The target is Signal peptidase I from Pseudonocardiaceae, possibly only one domain of it. Enzymes of this family cut signal peptides from exported proteins. The binder is a minibinder of 87 residues. Every structure and every effect described here is computed; no laboratory binding data stand behind them.

Target sequence: MTRSGRTYGAWLRTRLARRWVSVTVEGDSMRPTFNPGDRVLARRVKTTPQAGDIVVVEAPVLLGNRSTWHLPPPGPGDLDRRWLIKRVAAVGGDLVPAAAAGVLAAGEVVPPGSLLVVGDNPAHSHDSRHLGPIPVDRVIGRVVPSRRIRSDFS

Starting design: DWLNEVEPETFYIMMEELFKDLKEEGKDDIKTLKDILRDLLKLFFEYVRKNPDDPEVFYYLGKFLELLREVNSPEEIMEMVEENLNQ

Backbone model:
Amino acid sequence: MTRSGRTYGAWLRTRLARRWVSVTVEGDSMRPTFNPGDRVLARRVKTTPQAGDIVVVEAPVLLGNRSTWHLPPPGPGDLDRRWLIKRVAAVGGDLVPAAAAGVLAAGEVVPPGSLLVVGDNPAHSHDSRHLGPIPVDRVIGRVVPSRRIRSDFS
Amino acid sequence: DWLNEVEPETFYIMMEELFKDLKEEGKDDIKTLKDILRDLLKLFFEYVRKNPDDPEVFYYLGKFLELLREVNSPEEIMEMVEENLNQ
Repeated sequence: MTRSGRTYGAWLRTRLARRWVSVTVEGDSMRPTFNPGDRVLARRVKTTPQAGDIVVVEAPVLLGNRSTWHLPPPGPGDLDRRWLIKRVAAVGGDLVPAAAAGVLAAGEVVPPGSLLVVGDNPAHSHDSRHLGPIPVDRVIGRVVPSRRIRSDFS
Repeated sequence: DWLNEVEPETFYIMMEELFKDLKEEGKDDIKTLKDILRDLLKLFFEYVRKNPDDPEVFYYLGKFLELLREVNSPEEIMEMVEENLNQ
């Protein structure tokens, strides 16, 4: 014990929360990669995600039938915001791939400082095809691998 | 508390990143690392007690012991393990 009866548990949780966030999957947009109820862990990073990464992003606010990114990025401990889990299809400077085309047409250039995301279950996903490019400052973190079949190598 | 529900592989990744951060911050002195490792071992044993049939337990216990040996003597490691067996 390095302190008067206090465990390191609270310190350790605070320390890890600076780098990591735990999110419970809701909805079907990432099936079969993730199912509703799955718990995923995301590493908070300041670097721009790459195509193929799975990210947690803050959902846009709907005003009427349009979306807005007016809200500031969530701060530490702002767990009441709606967060989405999606796969990065393209980043700023890339050509828009056919799979992420919609608001931006295939072959257009993704704006600098933004990215396109698409759910792994496209028919059940509301993503950049409908919402357009997402500012990178809305990225909460990159999802790390969950438990693998490796534990069942038998 | 989501920390003791994290699967062993992911827990190991989190520990490696924590130690990397501590090294970058200049907080990787031996006393600090020993204290942190003791708390992490406690959390790992809480997982083990809740999941006695998890087939990965022995594999990741071995990985954890490798981390412990980087900064602890064998005697210190035995003391830490014994503390958790008496919980």

The starting design lays its first loop and two helices against a surface that mixes arginines with greasy patches. In the loop, binder Asp1 pairs with target Arg13, and binder Trp2 rests on target Ser22 and Leu41. Along helix 1, binder Glu9, Glu17, Asp21 and Glu25 form salt bridges with target Arg150, Arg43, Arg19 and Arg15, while binder Met14 covers target Leu16, Trp20 and Leu41. On helix 2, binder Ile36 meets target Trp11, Asp39 meets Tyr8, and Leu40 and Leu43 both meet Leu12.

### Mutant 1: positions 13, 17 and 56

I'm tempted to drop Ile13 to Leu, Glu17 to Lys and Glu56 to Asp from the panel. Would that mean missing a better predicted binder? In the starting design, binder Ile13 only grazes target Trp20, Glu17 lies on Trp20 and bridges to Arg43, and Glu56 has slight contact with Arg148 and Arg150.

Result: No, drop it; binding is predicted to decline, and the starting design remains the best. The model gives no reliable placement for the new side chains. Lys17 probably hurts, since it brings positive charge towards target Arg43, but the three substitutions are not separated.

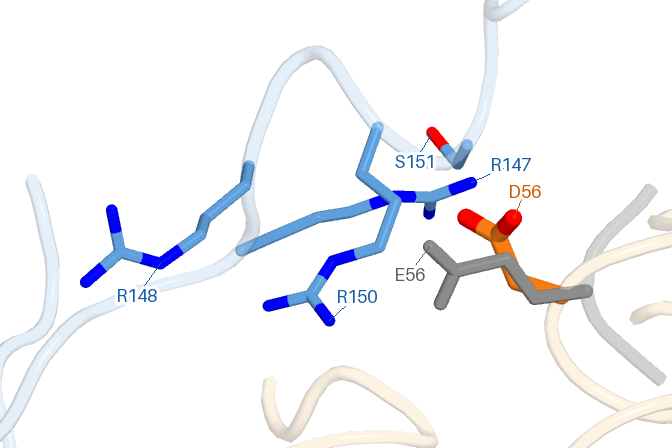
Glu56 to Asp, laid onto the earlier pose, near target Arg147, Arg148, Arg150 and Ser151; the old side chain is gray, the new one orange and the target blue. These views use one predicted model apiece and draw its polar contacts as dashes; some don't hold up in repeat predictions, and the text doesn't count them.

### Mutant 2: positions 21 and 36

Is the predicted effect of Asp21 to Glu with Ile36 to Arg on affinity positive, negative or null? Binder Asp21 pairs with target Arg19, and binder Ile36 packs against target Trp11.

Result: Positive. This mutant becomes the best design so far. Glu21 now bridges to both Arg15 and Arg19, perhaps because its side chain is longer. Arg36 keeps Trp11 but sits near Arg15, a like charge. The pose also shifts: binder Glu7 gains a salt bridge with Arg148, Met15 reaches Leu16 and Leu22 reaches Trp11. The gain can't be assigned to either substitution alone.

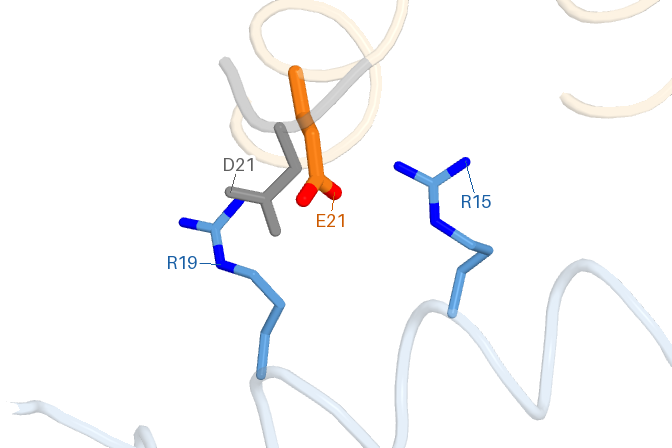
Asp21 to Glu, near target Arg15 and Arg19.

### Mutant 3: positions 43 and 46

May I ask you to tell me whether the variant with Leu43 to Ile and Glu46 to Gln is predicted to bind the target less or more avidly than the best design so far? On helix 2, binder Leu43 packs against target Leu12, and Glu46 bridges to target Arg13.

Result: Less avidly, so the best design is unchanged. No dependable pose shows what replaces the old contacts. A likely cost is the lost negative charge opposite Arg13, as glutamine is neutral.

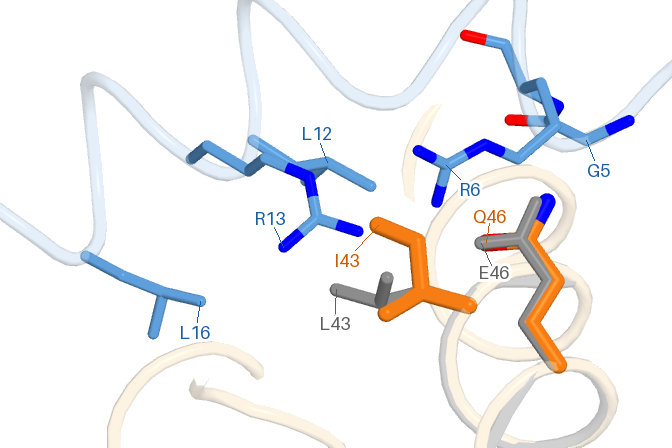
Leu43 to Ile and Glu46 to Gln, laid onto the earlier pose, near target Gly5, Arg6, Leu12, Arg13 and Leu16.

### Mutant 4: positions 7, 9 and 14

If Glu7 to Arg, Glu9 to Lys and Met14 to Gly were the only differences from the best design so far, would predicted binding remain the same? Binder Glu7 bridges to target Arg148, Glu9 has no steady partner, and Met14 covers target Leu16, Trp20 and Leu41.

Result: No, it would decrease, and the mutant is set aside. Its interface can't be read with confidence. Two acids become bases near target arginines, which suggests repulsion; how much the loss of Met14 adds is unknown.

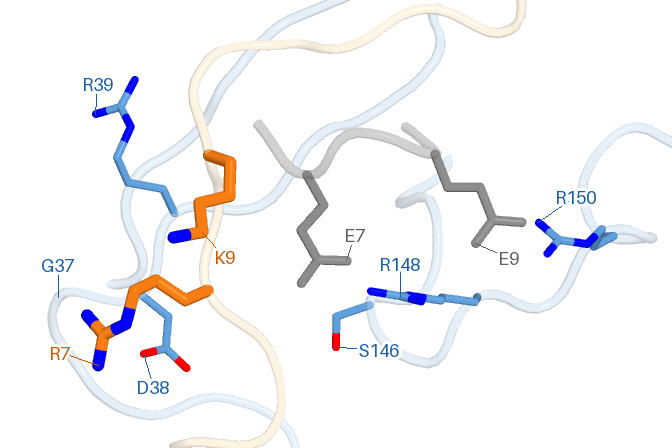
Glu7 to Arg and Glu9 to Lys, laid onto the earlier pose, near target Gly37, Asp38, Arg39, Ser146, Arg148 and Arg150.

### Mutant 5: positions 25 and 46

I'm tempted to drop Glu25 to Trp and Glu46 to Gln from the panel. Would that mean missing a better predicted binder? Binder Glu25 pairs with target Arg15, and Glu46 with target Arg13.

Result: No, drop it; binding is predicted to decline by a large margin. The best design stands. The new contacts are unresolved, but both substitutions remove a negative charge that faces an arginine, which probably contributes.

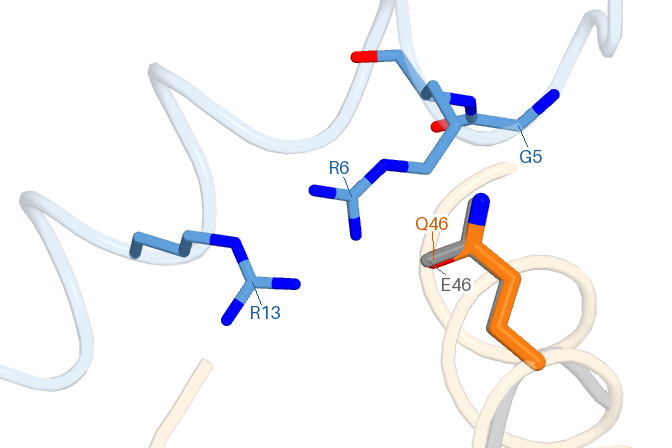
Glu46 to Gln, laid onto the earlier pose, near target Gly5, Arg6 and Arg13.

### Mutant 6: positions 43 and 56

Is the predicted effect of Leu43 to Glu with Glu56 to Thr on affinity positive, negative or null? Binder Leu43 packs against target Leu12, while Glu56, on helix 3, bridges to target Arg148.

Result: Negative, and the best design is kept. The model doesn't settle on a trustworthy arrangement. A charged Glu43 seems a poor partner for greasy Leu12, though the lost charge at position 56 may matter too.

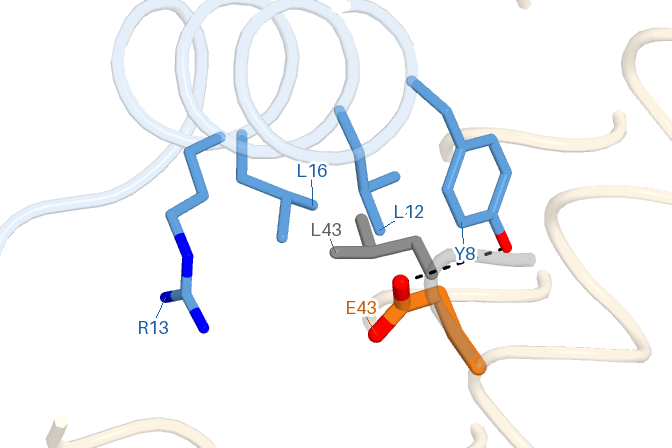
Leu43 to Glu, near target Tyr8, Leu12, Arg13 and Leu16.

### Mutant 7: positions 17 and 22

May I ask you to tell me whether the variant with Glu17 to Tyr and Leu22 to Trp is predicted to bind the target less or more avidly than the best design so far? Binder Glu17 lies against target Trp20, and Leu22 against target Trp11.

Result: Far less avidly; nothing is carried forward. Where the new rings go is uncertain. Both are bulkier than the residues they replace, so crowding is a reasonable guess.

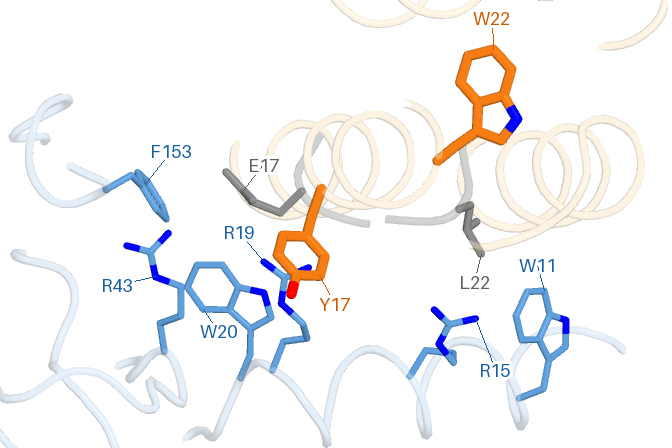
Glu17 to Tyr and Leu22 to Trp, laid onto the earlier pose, near target Trp11, Arg15, Arg19, Trp20, Arg43 and Phe153.

### Mutant 8: positions 25 and 60

If Glu25 to Thr and Tyr60 to Met were the only differences from the best design so far, would predicted binding remain the same? Binder Glu25 bridges to target Arg15; Tyr60, on helix 3, has no lasting contact with the target.

Result: No, it would decrease sharply, and the best design holds its place. No firm new pose emerges. Threonine carries no charge to offer Arg15, which is the likelier problem, although Tyr60 changes at the same time.

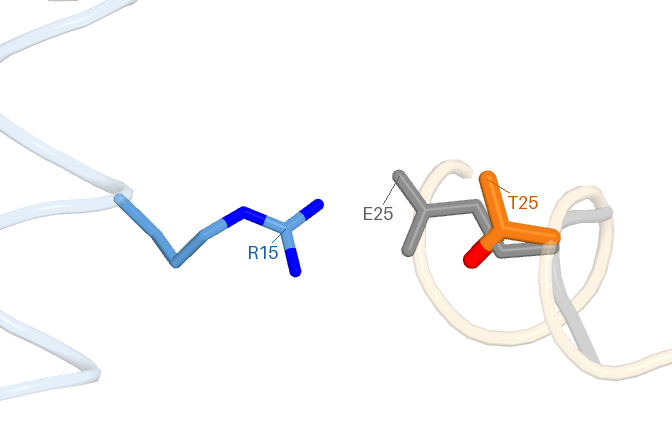
Glu25 to Thr, laid onto the earlier pose, near target Arg15.

### Mutant 9: positions 7, 21 and 22

I'm tempted to drop Glu7 to Gln, Glu21 to Phe and Leu22 to Gln from the panel. Would that mean missing a better predicted binder? Binder Glu7 bridges to target Arg148, Glu21 to target Arg15 and Arg19, and Leu22 packs against target Trp11.

Result: No, drop it; predicted binding falls a long way. The best design doesn't change, and the mutant's own contacts stay unclear. Two acids facing arginines disappear together, a probable loss of charge pairing.

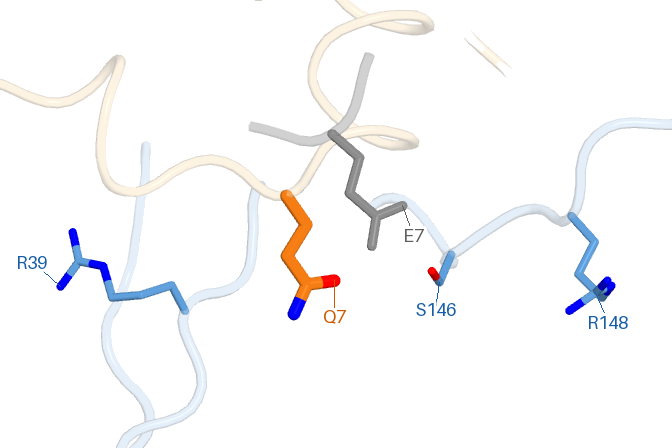
Glu7 to Gln, near target Arg39, Ser146 and Arg148.

### Mutant 10: positions 46 and 60

Is the predicted effect of Glu46 to Asp with Tyr60 to Glu on affinity positive, negative or null? Binder Glu46 bridges to target Arg13, and Tyr60 again touches nothing steadily.

Result: Negative, so the mutant goes no further. Its pose is too uncertain to interpret. Asp46 keeps the charge but is shorter, and may reach Arg13 less well; the contacts don't settle the matter.

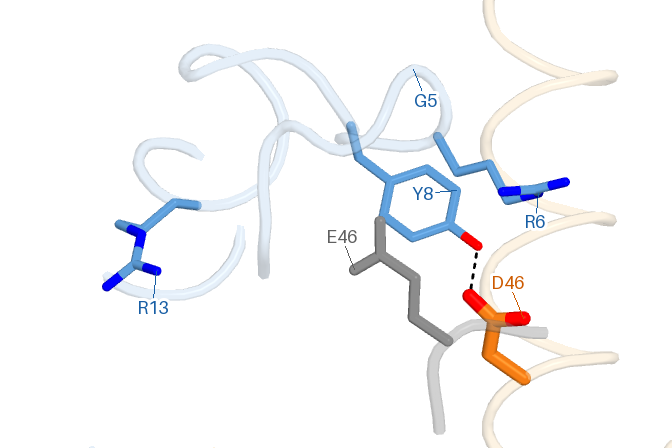
Glu46 to Asp, near target Gly5, Arg6, Tyr8 and Arg13.

### Mutant 11: positions 18 and 42

May I ask you to tell me whether the variant with Leu18 to Tyr and Lys42 to His is predicted to bind the target less or more avidly than the best design so far? Binder Leu18 packs against target Arg15 and Leu16, and Lys42 against target Tyr8.

Result: Much less avidly, and the best design remains. The replacement contacts can't be trusted. Tyr18 is larger than leucine and may fit badly, but the share due to His42 is unknown.

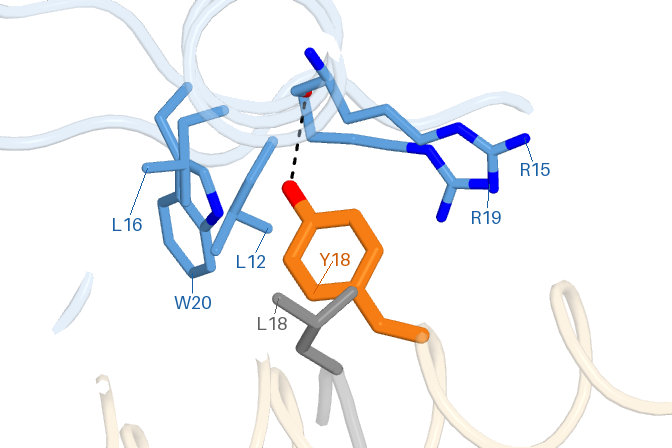
Leu18 to Tyr, near target Leu12, Arg15, Leu16, Arg19 and Trp20.

### Mutant 12: positions 17, 18 and 36

If Glu17 to Ser, Leu18 to Thr and Arg36 to Ile were the only differences from the best design so far, would predicted binding remain the same? Binder Glu17 lies on target Trp20, Leu18 on target Arg15 and Leu16, and Arg36 on Trp11 with its like charge near Arg15.

Result: No, it would increase greatly. This is the new best design so far. Ser17 keeps Trp20 and adds a hydrogen bond to Arg43, while Thr18 touches its neighbours only lightly. Ile36 packs against Tyr8, Trp11 and Leu12, a greasy fit that probably helps. The pose shifts as well: binder Ile13 moves from Trp20 to Val144, Glu21 adds a bridge to Arg43, and Asp35 meets Tyr8. No single substitution can claim the gain.

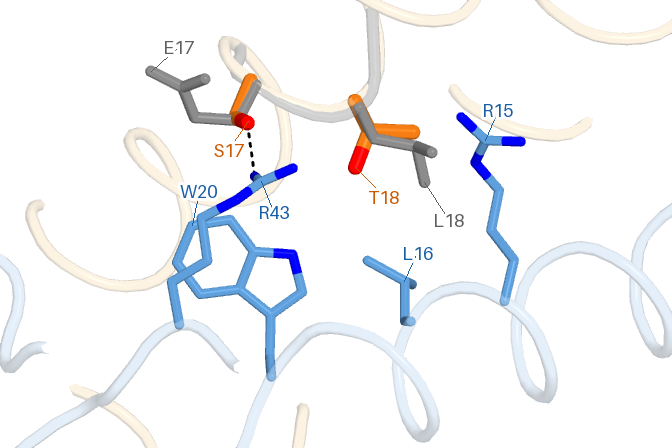
Glu17 to Ser and Leu18 to Thr, with the old binder laid onto the new pose, near target Arg15, Leu16, Trp20 and Arg43.

### Mutant 13: positions 9 and 13

I'm tempted to drop Glu9 to Tyr and Ile13 to His from the panel. Would that mean missing a better predicted binder? Binder Glu9 brushes target Arg147 and Ile149, and Ile13 packs against target Val144.

Result: No, drop it; a large decline in binding is predicted. The best design stays put, and the new pose is unreliable. Histidine is more polar than isoleucine, so it may suit Val144 less well.

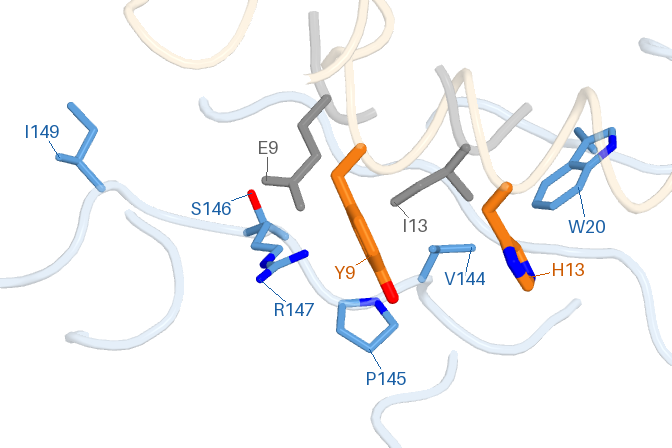
Glu9 to Tyr and Ile13 to His, near target Trp20, Val144, Pro145, Ser146, Arg147 and Ile149.

### Mutant 14: positions 9, 13 and 18

Is the predicted effect of Glu9 to Ile, Ile13 to Leu and Thr18 to Val on affinity positive, negative or null? Binder Glu9 and Thr18 make only light contacts, the first with target Arg147 and Ile149, the second with Arg15, Leu16 and Trp20. Ile13 packs against Val144.

Result: Strongly negative, and the best design is retained. This time the contacts are readable. Ile9 and Leu13 touch the target weakly, with Val144 no longer covered, while Val18 packs against Leu16. Binder Glu7 gains Arg150, but Asp35 loses Tyr8. Weaker greasy contact at position 13 may contribute; the contacts don't fully explain so large a drop.

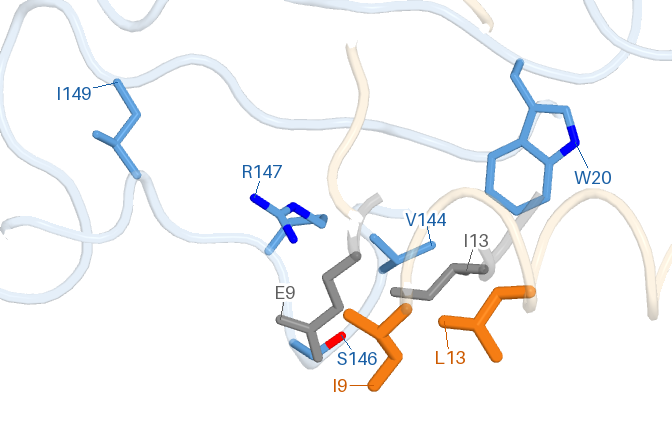
Glu9 to Ile and Ile13 to Leu, near target Trp20, Val144, Ser146, Arg147 and Ile149.

### Mutant 15: positions 21, 22 and 39

May I ask you to tell me whether the variant with Glu21 to Gly, Leu22 to Tyr and Asp39 to Phe is predicted to bind the target less or more avidly than the best design so far? Binder Glu21 bridges to target Arg15, Arg19 and Arg43. Leu22 packs against Trp11 and Arg15, and Asp39 packs against Thr7 and Tyr8 and hydrogen-bonds to the backbone of Tyr8.

Result: Far less avidly, so the best design is untouched. No clear pose replaces the old one. Glycine can't supply the charge that served three arginines, a likely part of the loss.

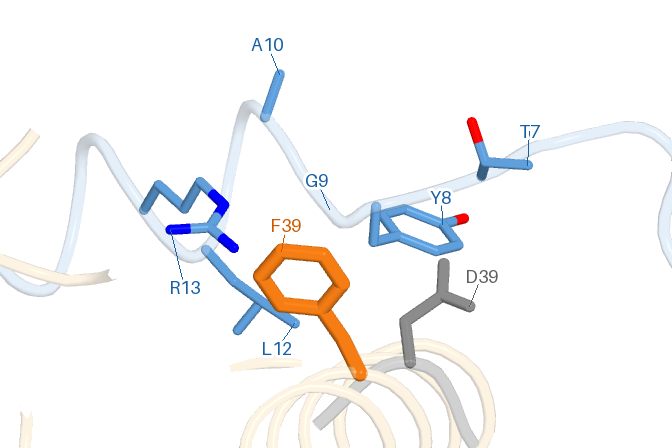
Asp39 to Phe, laid onto the earlier pose, near target Thr7, Tyr8, Gly9, Ala10, Leu12 and Arg13.

### Mutant 16: positions 10 and 43

If Thr10 to Asp and Leu43 to Ile were the only differences from the best design so far, would predicted binding remain the same? Binder Thr10 packs against target Leu41, and Leu43 against target Leu12 and Arg13.

Result: No, it would increase, and this mutant becomes the best design so far. Asp10 touches Leu41 and Val144 and hydrogen-bonds to Ser146, a polar match that may help. Ile43 keeps both of leucine's partners, and binder Val6 now meets Leu41. The two substitutions are not tested apart.

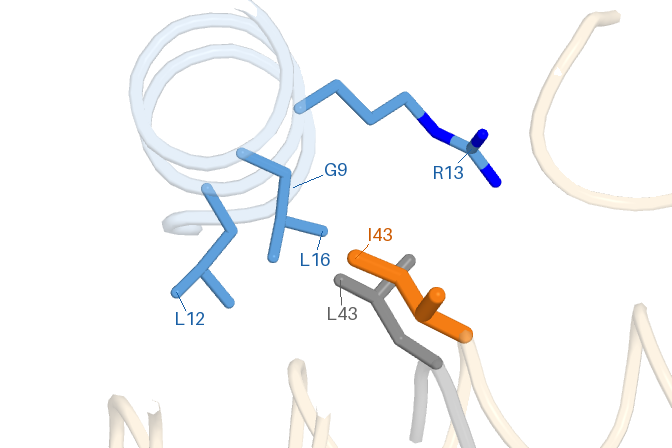
Leu43 to Ile, near target Gly9, Leu12, Arg13 and Leu16.

### Mutant 17: positions 13 and 40

I'm tempted to drop Ile13 to Asp and Leu40 to Ile from the panel. Would that mean missing a better predicted binder? Binder Ile13 packs against target Val144 and Ser146, and Leu40 against target Leu12.

Result: No, drop it; binding is predicted to decline heavily, and the best design stays. Asp13 merely skims Trp20, while Ile40 still covers Leu12. Elsewhere, binder Asp1 loses Arg13, Trp2 loses Trp20 and Met14 loses Leu16. A charged residue is probably a poor substitute for isoleucine beside Val144.

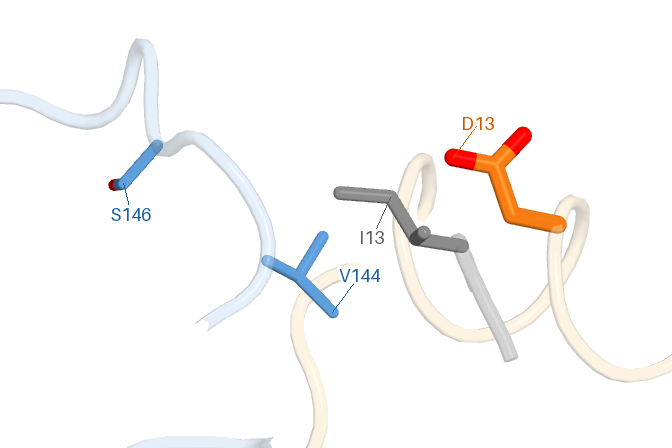
Ile13 to Asp, near target Val144 and Ser146.

### Mutant 18: positions 17, 25 and 39

Is the predicted effect of Ser17 to Asn, Glu25 to Gln and Asp39 to Ile on affinity positive, negative or null? Binder Ser17 packs against target Trp20 and hydrogen-bonds to Arg43, Glu25 bridges to Arg15, and Asp39 packs against Tyr8 and hydrogen-bonds to its backbone.

Result: Negative, by a wide margin; the best design stands. The new interface is not resolved. Gln25 lacks the charge that pairs with Arg15, one plausible cause among three substitutions.

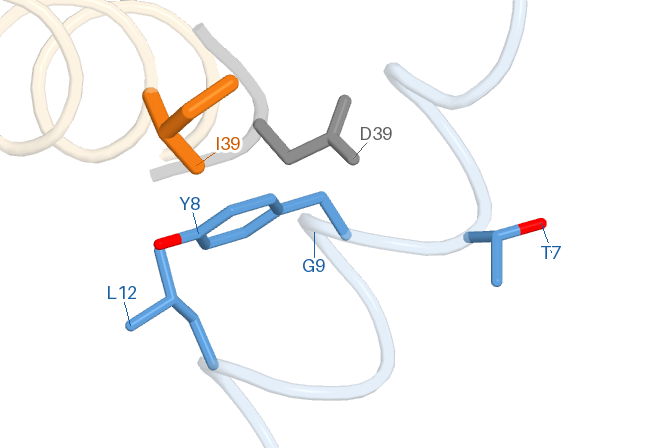
Asp39 to Ile, near target Thr7, Tyr8, Gly9 and Leu12.

### The final design

The overall best is the mutant with Asp10 and Ile43, predicted to bind far better than the starting design. It differs from the start by Thr10 to Asp, Glu17 to Ser, Leu18 to Thr, Asp21 to Glu and Leu43 to Ile; position 36 is isoleucine again.

Final sequence: DWLNEVEPEDFYIMMESTFKELKEEGKDDIKTLKDILRDLLKIFFEYVRKNPDDPEVFYYLGKFLELLREVNSPEEIMEMVEENLNQ

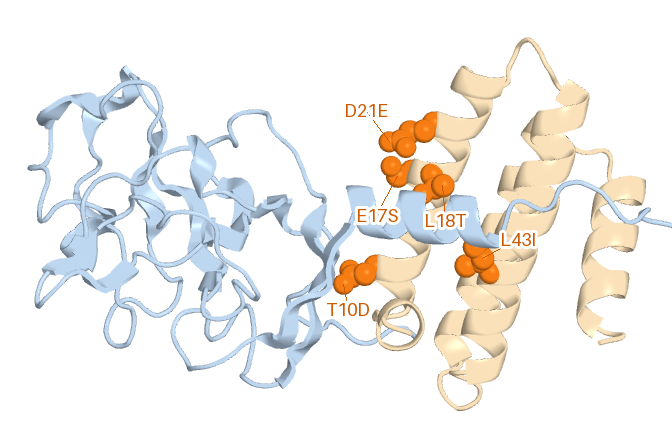
The whole final complex, with the target pale blue, the binder pale orange and the side chains that differ from the start as orange spheres.

### What this target wants from a binder

The predictions favor acids facing the target's arginines. In the final model, binder Glu21 serves Arg15, Arg19 and Arg43, Glu25 serves Arg15, Glu46 serves Arg13 and Glu7 serves Arg150. Every mutant that alters position 7, 25 or 46 is predicted to be worse, as are both that replace Glu21, though always alongside other substitutions. Avoid neutral or basic residues there; at position 46, even aspartate comes with a decline.

They also favor greasy side chains over the greasy patches: Ile13 by Val144, Met14 by Leu16, Trp20 and Leu41, Leu22 by Trp11, and Ile36, Leu40 and Ile43 around Leu12. Avoid charge at positions 13 and 43, and polar or larger aromatic residues at 22. Position 36 is less certain, since arginine appears in one favored mutant and its removal in another.

Small polar residues look suitable at 17 and 18, as does aspartate at 10, near Ser146. Asp39, bonded to the backbone of Tyr8, is best left alone. Because substitutions are always tested in groups, each of these lessons is a lead to test singly, not a settled rule.